An antibody Fv against a Nitrogeniibacter hemerythrin family protein

An arginine is the landmark of this site, standing on a helical surface between acidic residues and a patch of leucine, alanine and valine. The target was a hemerythrin family protein from Nitrogeniibacter, possibly a single domain of it, and the binder was an antibody Fv. Every structure and every change in binding described here was computed, not measured.

Target sequence: MDLERSPQDGAPIVWEAGFETGIADMDEQHHILIDTLNEAQAKLRGEVRHEAIDQLLRDLLAYALYHFEAEEAMMQAADYAARQPETADAHVAQHREFAARIVAFRDRFTSTGELDREALLAFLGTWLREHILGIDQALARFIHAHPV

Starting Fv: VH: QVQLTESGPGLVAPSQSLSITCTVSGFSLTDFAVHWVRQPPGKGLEWLVVIWVDGKANYNSALKSRLSISKDNSKSQVFLKMNSLQTDDTAMYYCARDYEFDYWGQGTTLTVSS VL: DIELTQSPATLSVTPGDSVSLSCRASQSAGMTTHWYQQKSHESPRLLIKYKFILVSGIPSRFSGSGSGTDFTLSINSVETEDFGMYFCQQENKNYDTFGGGTKLEIK

A model of the two together, with the target as the first chain:
Amino acid sequence: MDLERSPQDGAPIVWEAGFETGIADMDEQHHILIDTLNEAQAKLRGEVRHEAIDQLLRDLLAYALYHFEAEEAMMQAADYAARQPETADAHVAQHREFAARIVAFRDRFTSTGELDREALLAFLGTWLREHILGIDQALARFIHAHPV
Amino acid sequence: QVQLTESGPGLVAPSQSLSITCTVSGFSLTDFAVHWVRQPPGKGLEWLVVIWVDGKANYNSALKSRLSISKDNSKSQVFLKMNSLQTDDTAMYYCARDYEFDYWGQGTTLTVSS
Amino acid sequence: DIELTQSPATLSVTPGDSVSLSCRASQSAGMTTHWYQQKSHESPRLLIKYKFILVSGIPSRFSGSGSGTDFTLSINSVETEDFGMYFCQQENKNYDTFGGGTKLEIK
Repeated sequence: MDLERSPQDGAPIVWEAGFETGIADMDEQHHILIDTLNEAQAKLRGEVRHEAIDQLLRDLLAYALYHFEAEEAMMQAADYAARQPETADAHVAQHREFAARIVAFRDRFTSTGELDREALLAFLGTWLREHILGIDQALARFIHAHPV
Repeated sequence: QVQLTESGPGLVAPSQSLSITCTVSGFSLTDFAVHWVRQPPGKGLEWLVVIWVDGKANYNSALKSRLSISKDNSKSQVFLKMNSLQTDDTAMYYCARDYEFDYWGQGTTLTVSS
Repeated sequence: DIELTQSPATLSVTPGDSVSLSCRASQSAGMTTHWYQQKSHESPRLLIKYKFILVSGIPSRFSGSGSGTDFTLSINSVETEDFGMYFCQQENKNYDTFGGGTKLEIK
């Protein structure tokens, strides 16, 4: 039974057991990030003012950058870059790609007045799910195996 | 083309008030907030105030008692007033468009001198 | 309130050198960091937004990095047009703060 919900239809992301990393702060911040994304999806389906769209993207980006900084601090505390250099580099690259894509959506919106809402929401949902289920789990497994 | 232009009195005596205007074009004040930032000669940048699209404002806490900001959306103008001027208020005054300050005006010089 | 300390205050280099300019925040509070260049008699110009995102039209020799309270602007192979002042800025929902600046000058 393969019933994973696709966020491309704008449906809310529902917390799954597979999202659990077992690291309390990471799991808490993932809940907040998912809630923030779900709020963005709900707002973008309605009629919203130019300022409201810009503020929504700003708030999403601010929290995401805060969360990524917390994960990168965990990586530093675990000496992850020295012990898993390729995986550590890939992890940071995913963080930077997310931020760059949100900024690109915002820059296009501020210059043209238009936002491809479906493309944005599909990107956010796909990226977040893949990041949490993939490279965040790898970091969490490493931390559990090498307690500091 | 996004443009901001400051205009002001240039020279003002101590204890008087400053009134300076930022005129914007290429964007609407109903879509973007505007900031004021100053730079004393040979020194760094100091953020003063933002006026949001709804007309509310956030002020630098050290200067809040002397600053007020308002705007006229239909004229594309933002107005900064600063009271009780002192010689250390001598600076270049810039307006800039919100968030990343992606666009700045050319600035207007204020000299506070007797 | 957050204080930003930029160092060094002045950096004297020869064109072709690679340099790093430091910005340190007094606390880490979920602030976002931006970098500006200001040439003599000009308004500031945005170079880097959100720590590491290069603004369109800015040369690729500029880059940004950092985490926590420590942020860096790097210029790979300084060119003569790069001399001037560099400011970091941190923002949140309520206020903005600028650093005191670093002057990049020819040795």

Binder residues carry H: for the heavy chain or L: for the light, and target residues have no prefix. Numbering is sequential along each chain, rather than by an antibody scheme.

In the starting model, CDR-L2 lay across the nonpolar patch of L61, L65, A99 and V103. CDR-H3 met the landmark R58, along with D54 and R106, while the other heavy-chain loops reached H50, E51 and T110. This design served as the first lead.

1. L:F52L replaced a CDR-L2 phenylalanine that rested against L65, R96 and A99. Modelled with the target, the variant was seemingly a much weaker binder and was dropped. It had no reliable pose. Leucine is greasy too, so the spot probably needed the breadth of a flat ring as well.

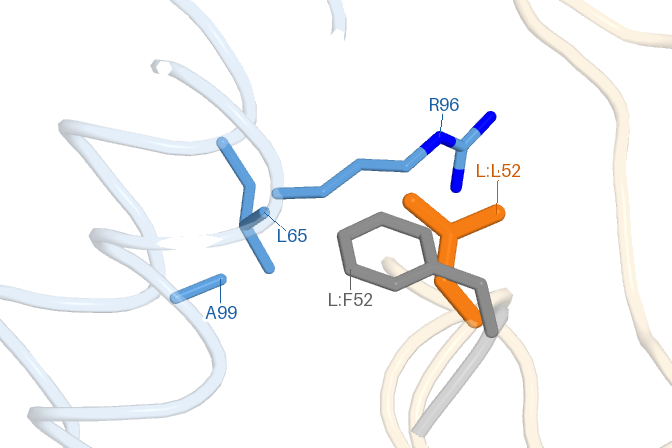
L:F52L beside target L65, R96 and A99, with the old side chain gray, the new one orange and target residues blue. Dashes in these pictures mark polar contacts in a single prediction; the text goes by what most predictions agree on, which may be fewer bonds.

2. H:Y99R/L:I53G changed the CDR-H3 tyrosine lying against D54, R58 and R106, and the isoleucine covering A99 and V103. With these mutations the modelled complex weakened sharply, and the lead stood. No dependable pose emerged. An arginine near two target arginines could be repelled, and glycine would uncover nonpolar surface, so either might have been responsible.

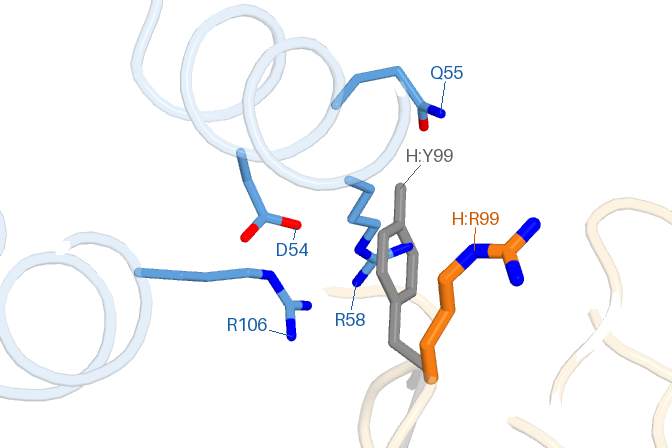
H:Y99R with target D54, Q55, R58 and R106.

3. H:A33L/L:T33V altered one residue each in CDR-H1 and CDR-L1, neither in steady contact with the target. The variant was predicted to gain a great deal of affinity and became the current lead. The new side chains also stayed off the target, but H:D98 gained a salt bridge to R106, and L:Y50 moved its hydrogen bond from R106 to R58. More hydrophobic packing within the Fv may have repositioned the loops, although neither mutation was tested alone.

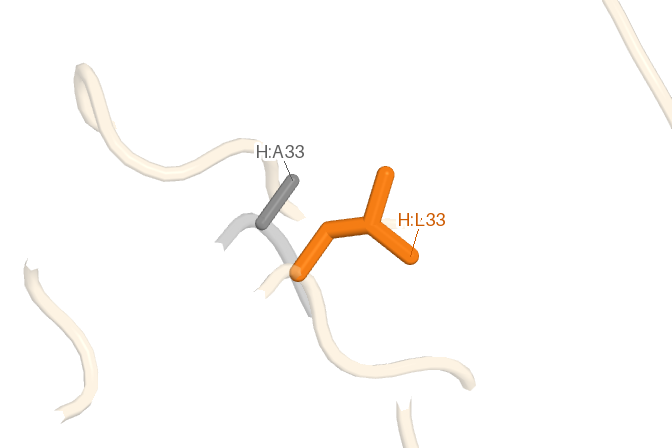
H:A33L, with no target residue near enough to be drawn.

4. H:F32E/H:Y99H exchanged the rings that touched T110 and R58, respectively. In the model this was apparently a far poorer binder, and it was set aside. Its placement was uncertain. Both replacements were smaller and more polar, which plausibly cost packing at both spots.

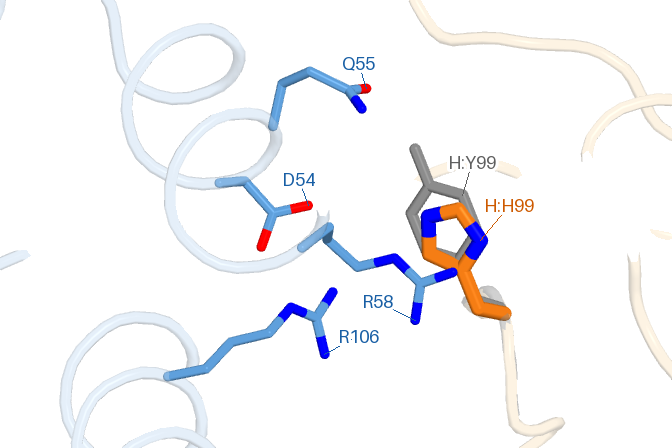
H:Y99H with target D54, Q55, R58 and R106.

5. L:Y50V/L:F52Y changed both CDR-L2 aromatics. L:Y50 had hydrogen-bonded to R58 and lain against R58, L61, L65 and V103, while L:F52 contacted L65, R96 and A99. The pair greatly weakened the computed complex, leaving the lead unchanged. The Fv could not be docked with confidence. Valine was probably too short to span the patch, and the added hydroxyl at L:52 may have lacked room or a partner.

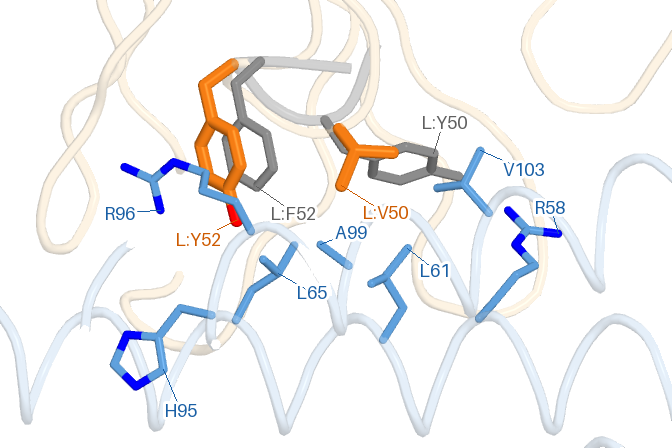
L:Y50V/L:F52Y among target R58, L61, L65, R96, A99 and V103.

6. H:Y99F/L:E91R involved two neighbours of R58: the tyrosine packed against it, and the CDR-L3 glutamate formed a salt bridge with it. Predicted affinity fell steeply, and neither mutation was kept. No pose was trustworthy. The charge reversal was the likelier culprit, since it would face R58 with another positive charge, whereas phenylalanine merely omitted a hydroxyl.

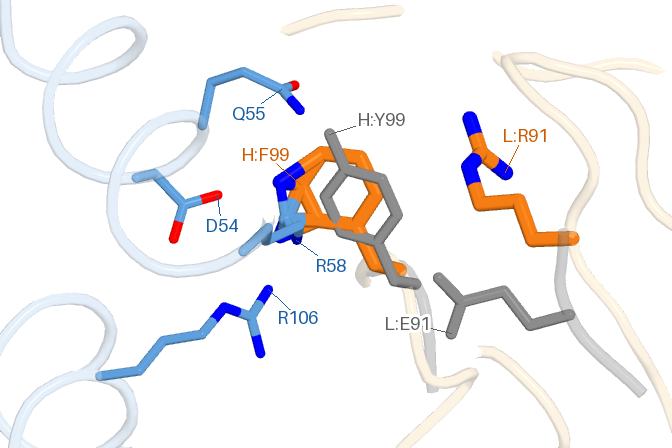
H:Y99F/L:E91R with target D54, Q55, R58 and R106.

7. H:D98I/H:Y99Q replaced the aspartate that paired with R106, close to the like-charged D54, and the tyrosine on R58. The modelled variant looked a much weaker binder and went no further. It found no convincing orientation. Any relief of repulsion from D54 was presumably outweighed by losing the salt bridge, the ring or both.

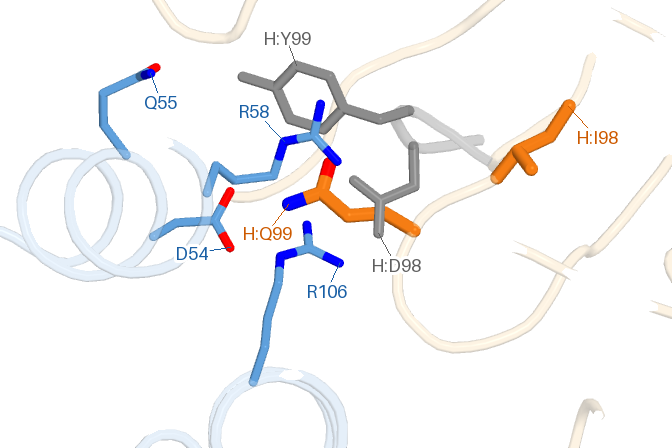
H:D98I/H:Y99Q with target D54, Q55, R58 and R106.

8. L:M31R/L:F52Y combined a mutation at a methionine lacking steady target contact with one at the phenylalanine on L65, R96 and A99. Owing to these changes, the predicted complex weakened greatly, and the lead held. The binding geometry was unresolved. L:F52Y had now appeared in two poor variants, which cast suspicion on its hydroxyl, though the new arginine might also have been repelled by R96.

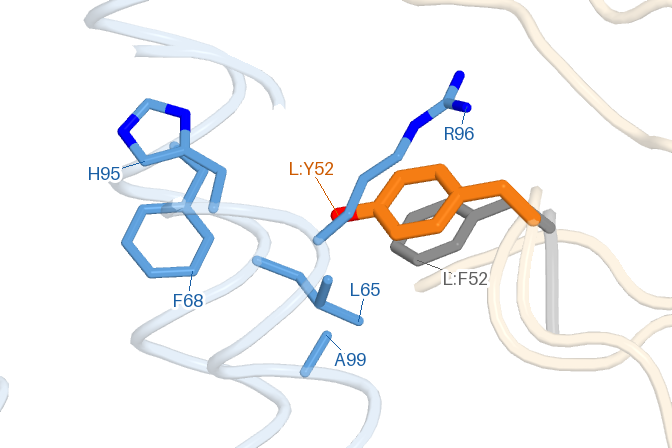
L:F52Y with target L65, F68, R96 and A99.

9. H:D98Y/H:Y99G again changed the CDR-H3 partners of R106 and R58. The variant was expected to lose much of its affinity and was discarded. No credible pose was obtained. A ring one position earlier apparently could not stand in for the original pair, and glycine may also have loosened the loop.

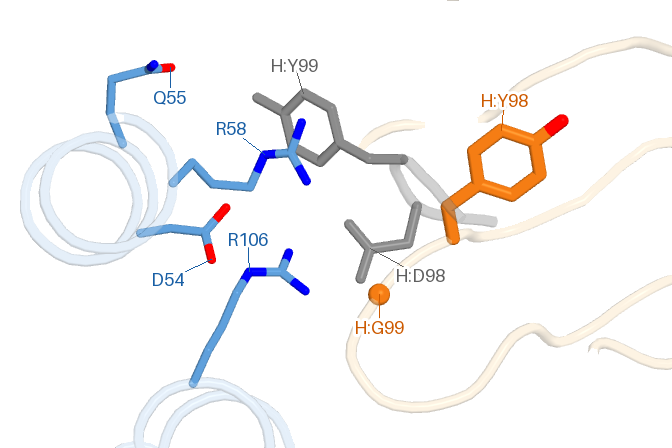
H:D98Y/H:Y99G with target D54, Q55, R58 and R106.

10. L:F52W enlarged the ring that sat on L65, R96 and A99. Modelled in complex, the variant was seemingly a weaker binder and did not replace the lead. Tryptophan touched the same three residues, and elsewhere H:E100 no longer lay near the like-charged D107, so the contacts did not explain the decline. An aromatic seemed able to hold the pose, but the bulkier indole perhaps fitted less snugly.

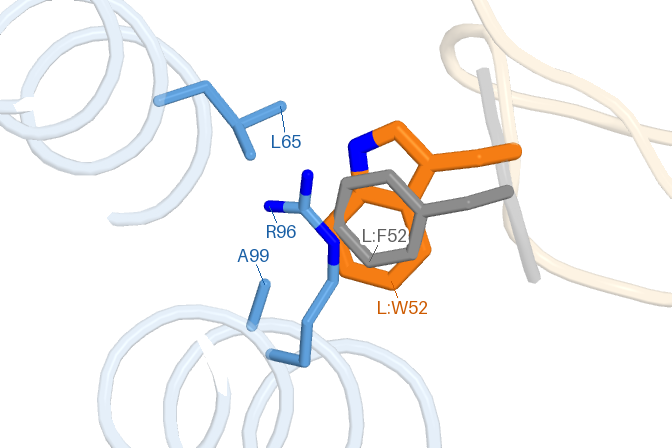
L:F52W against target L65, R96 and A99.

11. H:V53N/H:Y99D put polar residues in place of the CDR-H2 valine touching E51 and the tyrosine on R58. With them the computed complex became far weaker, and the lead was retained. The pose was doubtful. Aspartate might in principle pair with R58, but it offered no flat packing surface and would add negative charge near D54; the asparagine's share was unknown.

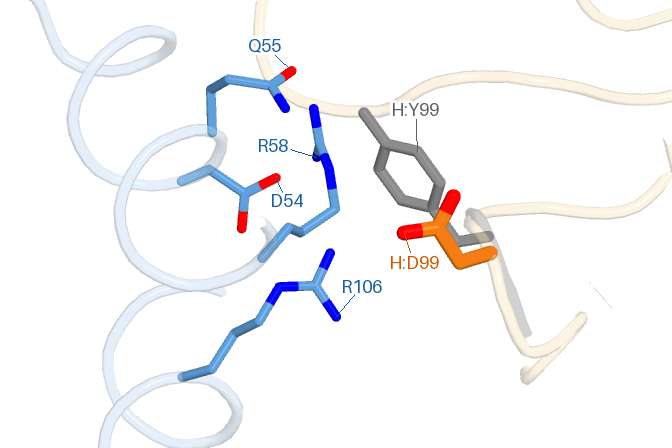
H:Y99D with target D54, Q55, R58 and R106.

12. H:D31S/L:K49R changed the aspartate against H50 and the framework lysine that formed a salt bridge with D107. The prediction was a large loss of affinity, so the variant was dropped. It could not be placed reliably. Arginine preserved the charge, which suggested that either its bulkier tip fitted badly or the aspartate at H50 mattered.

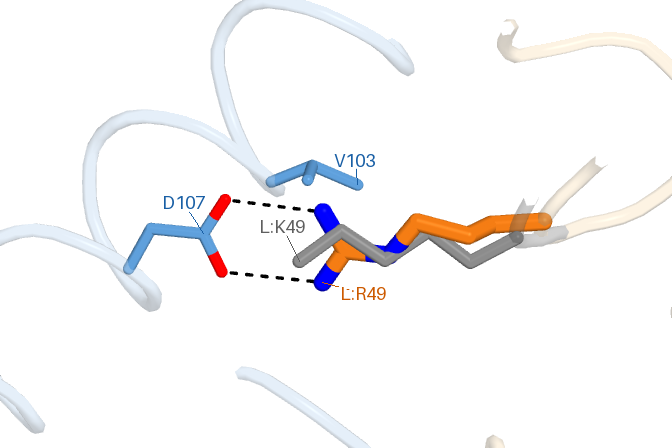
L:K49R with target V103 and D107.

13. H:W52K replaced a CDR-H2 tryptophan that made no steady contact with the target. The modelled variant appeared to be a stronger binder and became the current lead. Lysine made no lasting contact either, leaving the gain unexplained by direct interactions. Longer-range attraction to acidic residues such as E51, which the adjacent H:V53 touched, was one possibility.

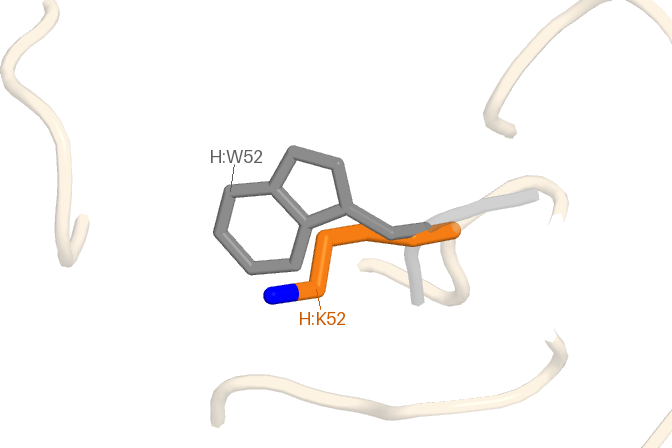
H:W52K, with no target residue within drawing range.

14. H:Y99F/L:F52G altered the tyrosine on R58 and the phenylalanine on L65, R96 and A99. These mutations weakened the predicted complex drastically and were not carried forward. No well-defined pose remained. Removing the whole side chain at L:52 was the more probable cause, given how poorly even leucine had served there.

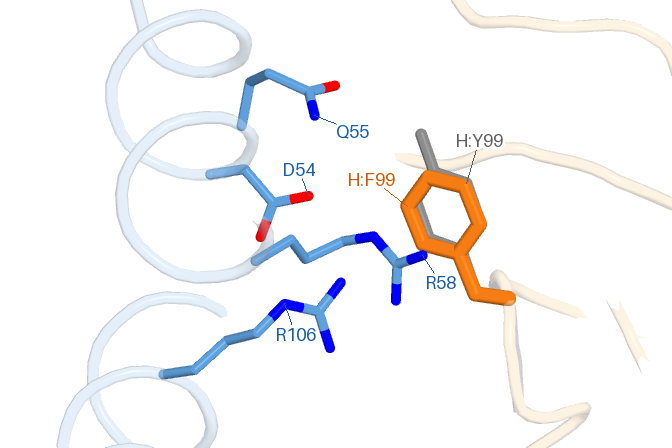
H:Y99F with target D54, Q55, R58 and R106.

15. L:M31F/L:K51A changed the CDR-L1 methionine, which had no steady target contact, and a CDR-L2 lysine that formed a salt bridge with E69. The variant was predicted to gain affinity and took over as the current lead. L:F31 now packed against L65, E69 and R96, and L:I53 also reached A100. L:A51 made no steady contact, L:G68 lost its backbone hydrogen bond to E69, and H:E100 no longer sat close to D107. The extra packing plausibly outweighed the lost polar contacts, with alanine perhaps making room for the ring, but the two mutations were not separated.

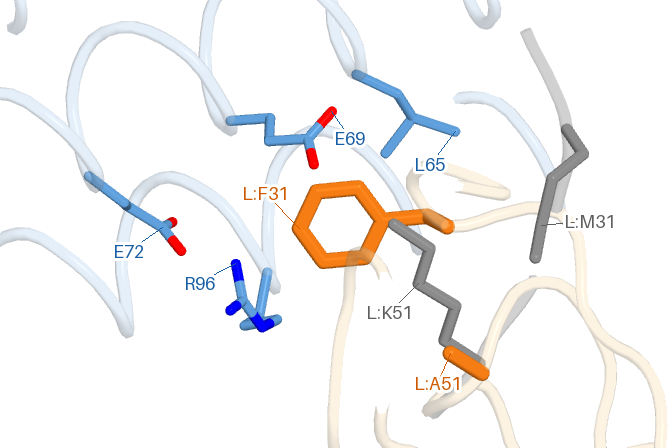
L:M31F/L:K51A with target L65, E69, E72 and R96.

16. H:Y99F/L:Y50F removed the hydroxyls from the tyrosine packed on R58 and from the one that hydrogen-bonded to R58 while covering L61, L65 and V103. In the model, this variant was seemingly no different as a binder, and the lead stayed. Both rings kept their packing, although the hydrogen bond was gone. The rings therefore appeared to matter more than the hydroxyls, and the earlier losses with H:Y99F probably came from its companion mutations.

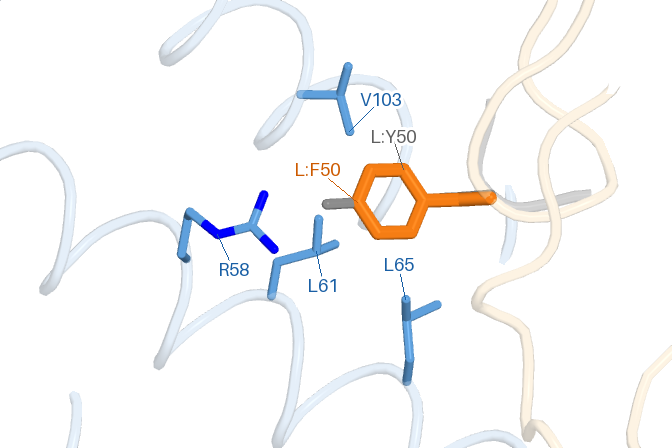
L:Y50F with target R58, L61, L65 and V103.

The best design was variant 15, carrying H:A33L/H:W52K/L:M31F/L:T33V/L:K51A. It had a confidently modelled interface and was predicted to bind far better than the starting Fv.

Final Fv: VH: QVQLTESGPGLVAPSQSLSITCTVSGFSLTDFLVHWVRQPPGKGLEWLVVIKVDGKANYNSALKSRLSISKDNSKSQVFLKMNSLQTDDTAMYYCARDYEFDYWGQGTTLTVSS VL: DIELTQSPATLSVTPGDSVSLSCRASQSAGFTVHWYQQKSHESPRLLIKYAFILVSGIPSRFSGSGSGTDFTLSINSVETEDFGMYFCQQENKNYDTFGGGTKLEIK

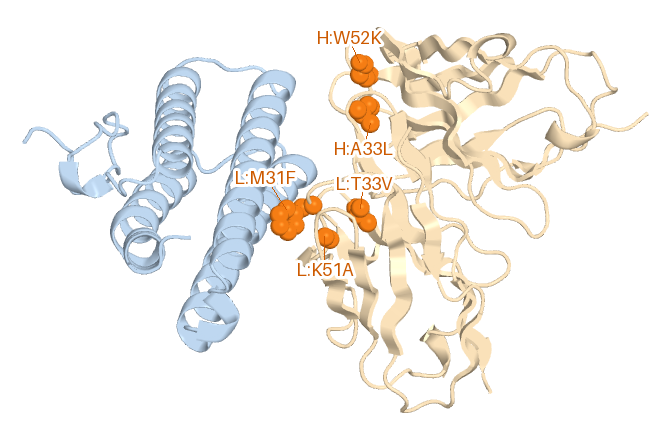
The final complex, with the target pale blue, the binder pale orange and side chains that differ from the start as orange spheres.

The predictions favored aromatic cover over the target's nonpolar patch: phenylalanine at L:52 and tyrosine or phenylalanine at L:50, with L:I53 alongside on A99, A100 and V103. Phenylalanine at L:31, paired with alanine at L:51, extended that cover. Around the charged residues they favored tyrosine or phenylalanine at H:99 against R58, glutamate at L:91 for the same arginine, acids at H:98 and H:100 for R106, and lysine at L:49 for D107, though these charge pairs were never tested singly. Off the contact surface, they preferred H:L33 together with L:V33, and lysine at H:52. The changes to avoid, on this computed evidence, were shrinking or enlarging L:F52, trading the rings at H:99 and L:50 for small or polar side chains, and facing R58 with positive charge.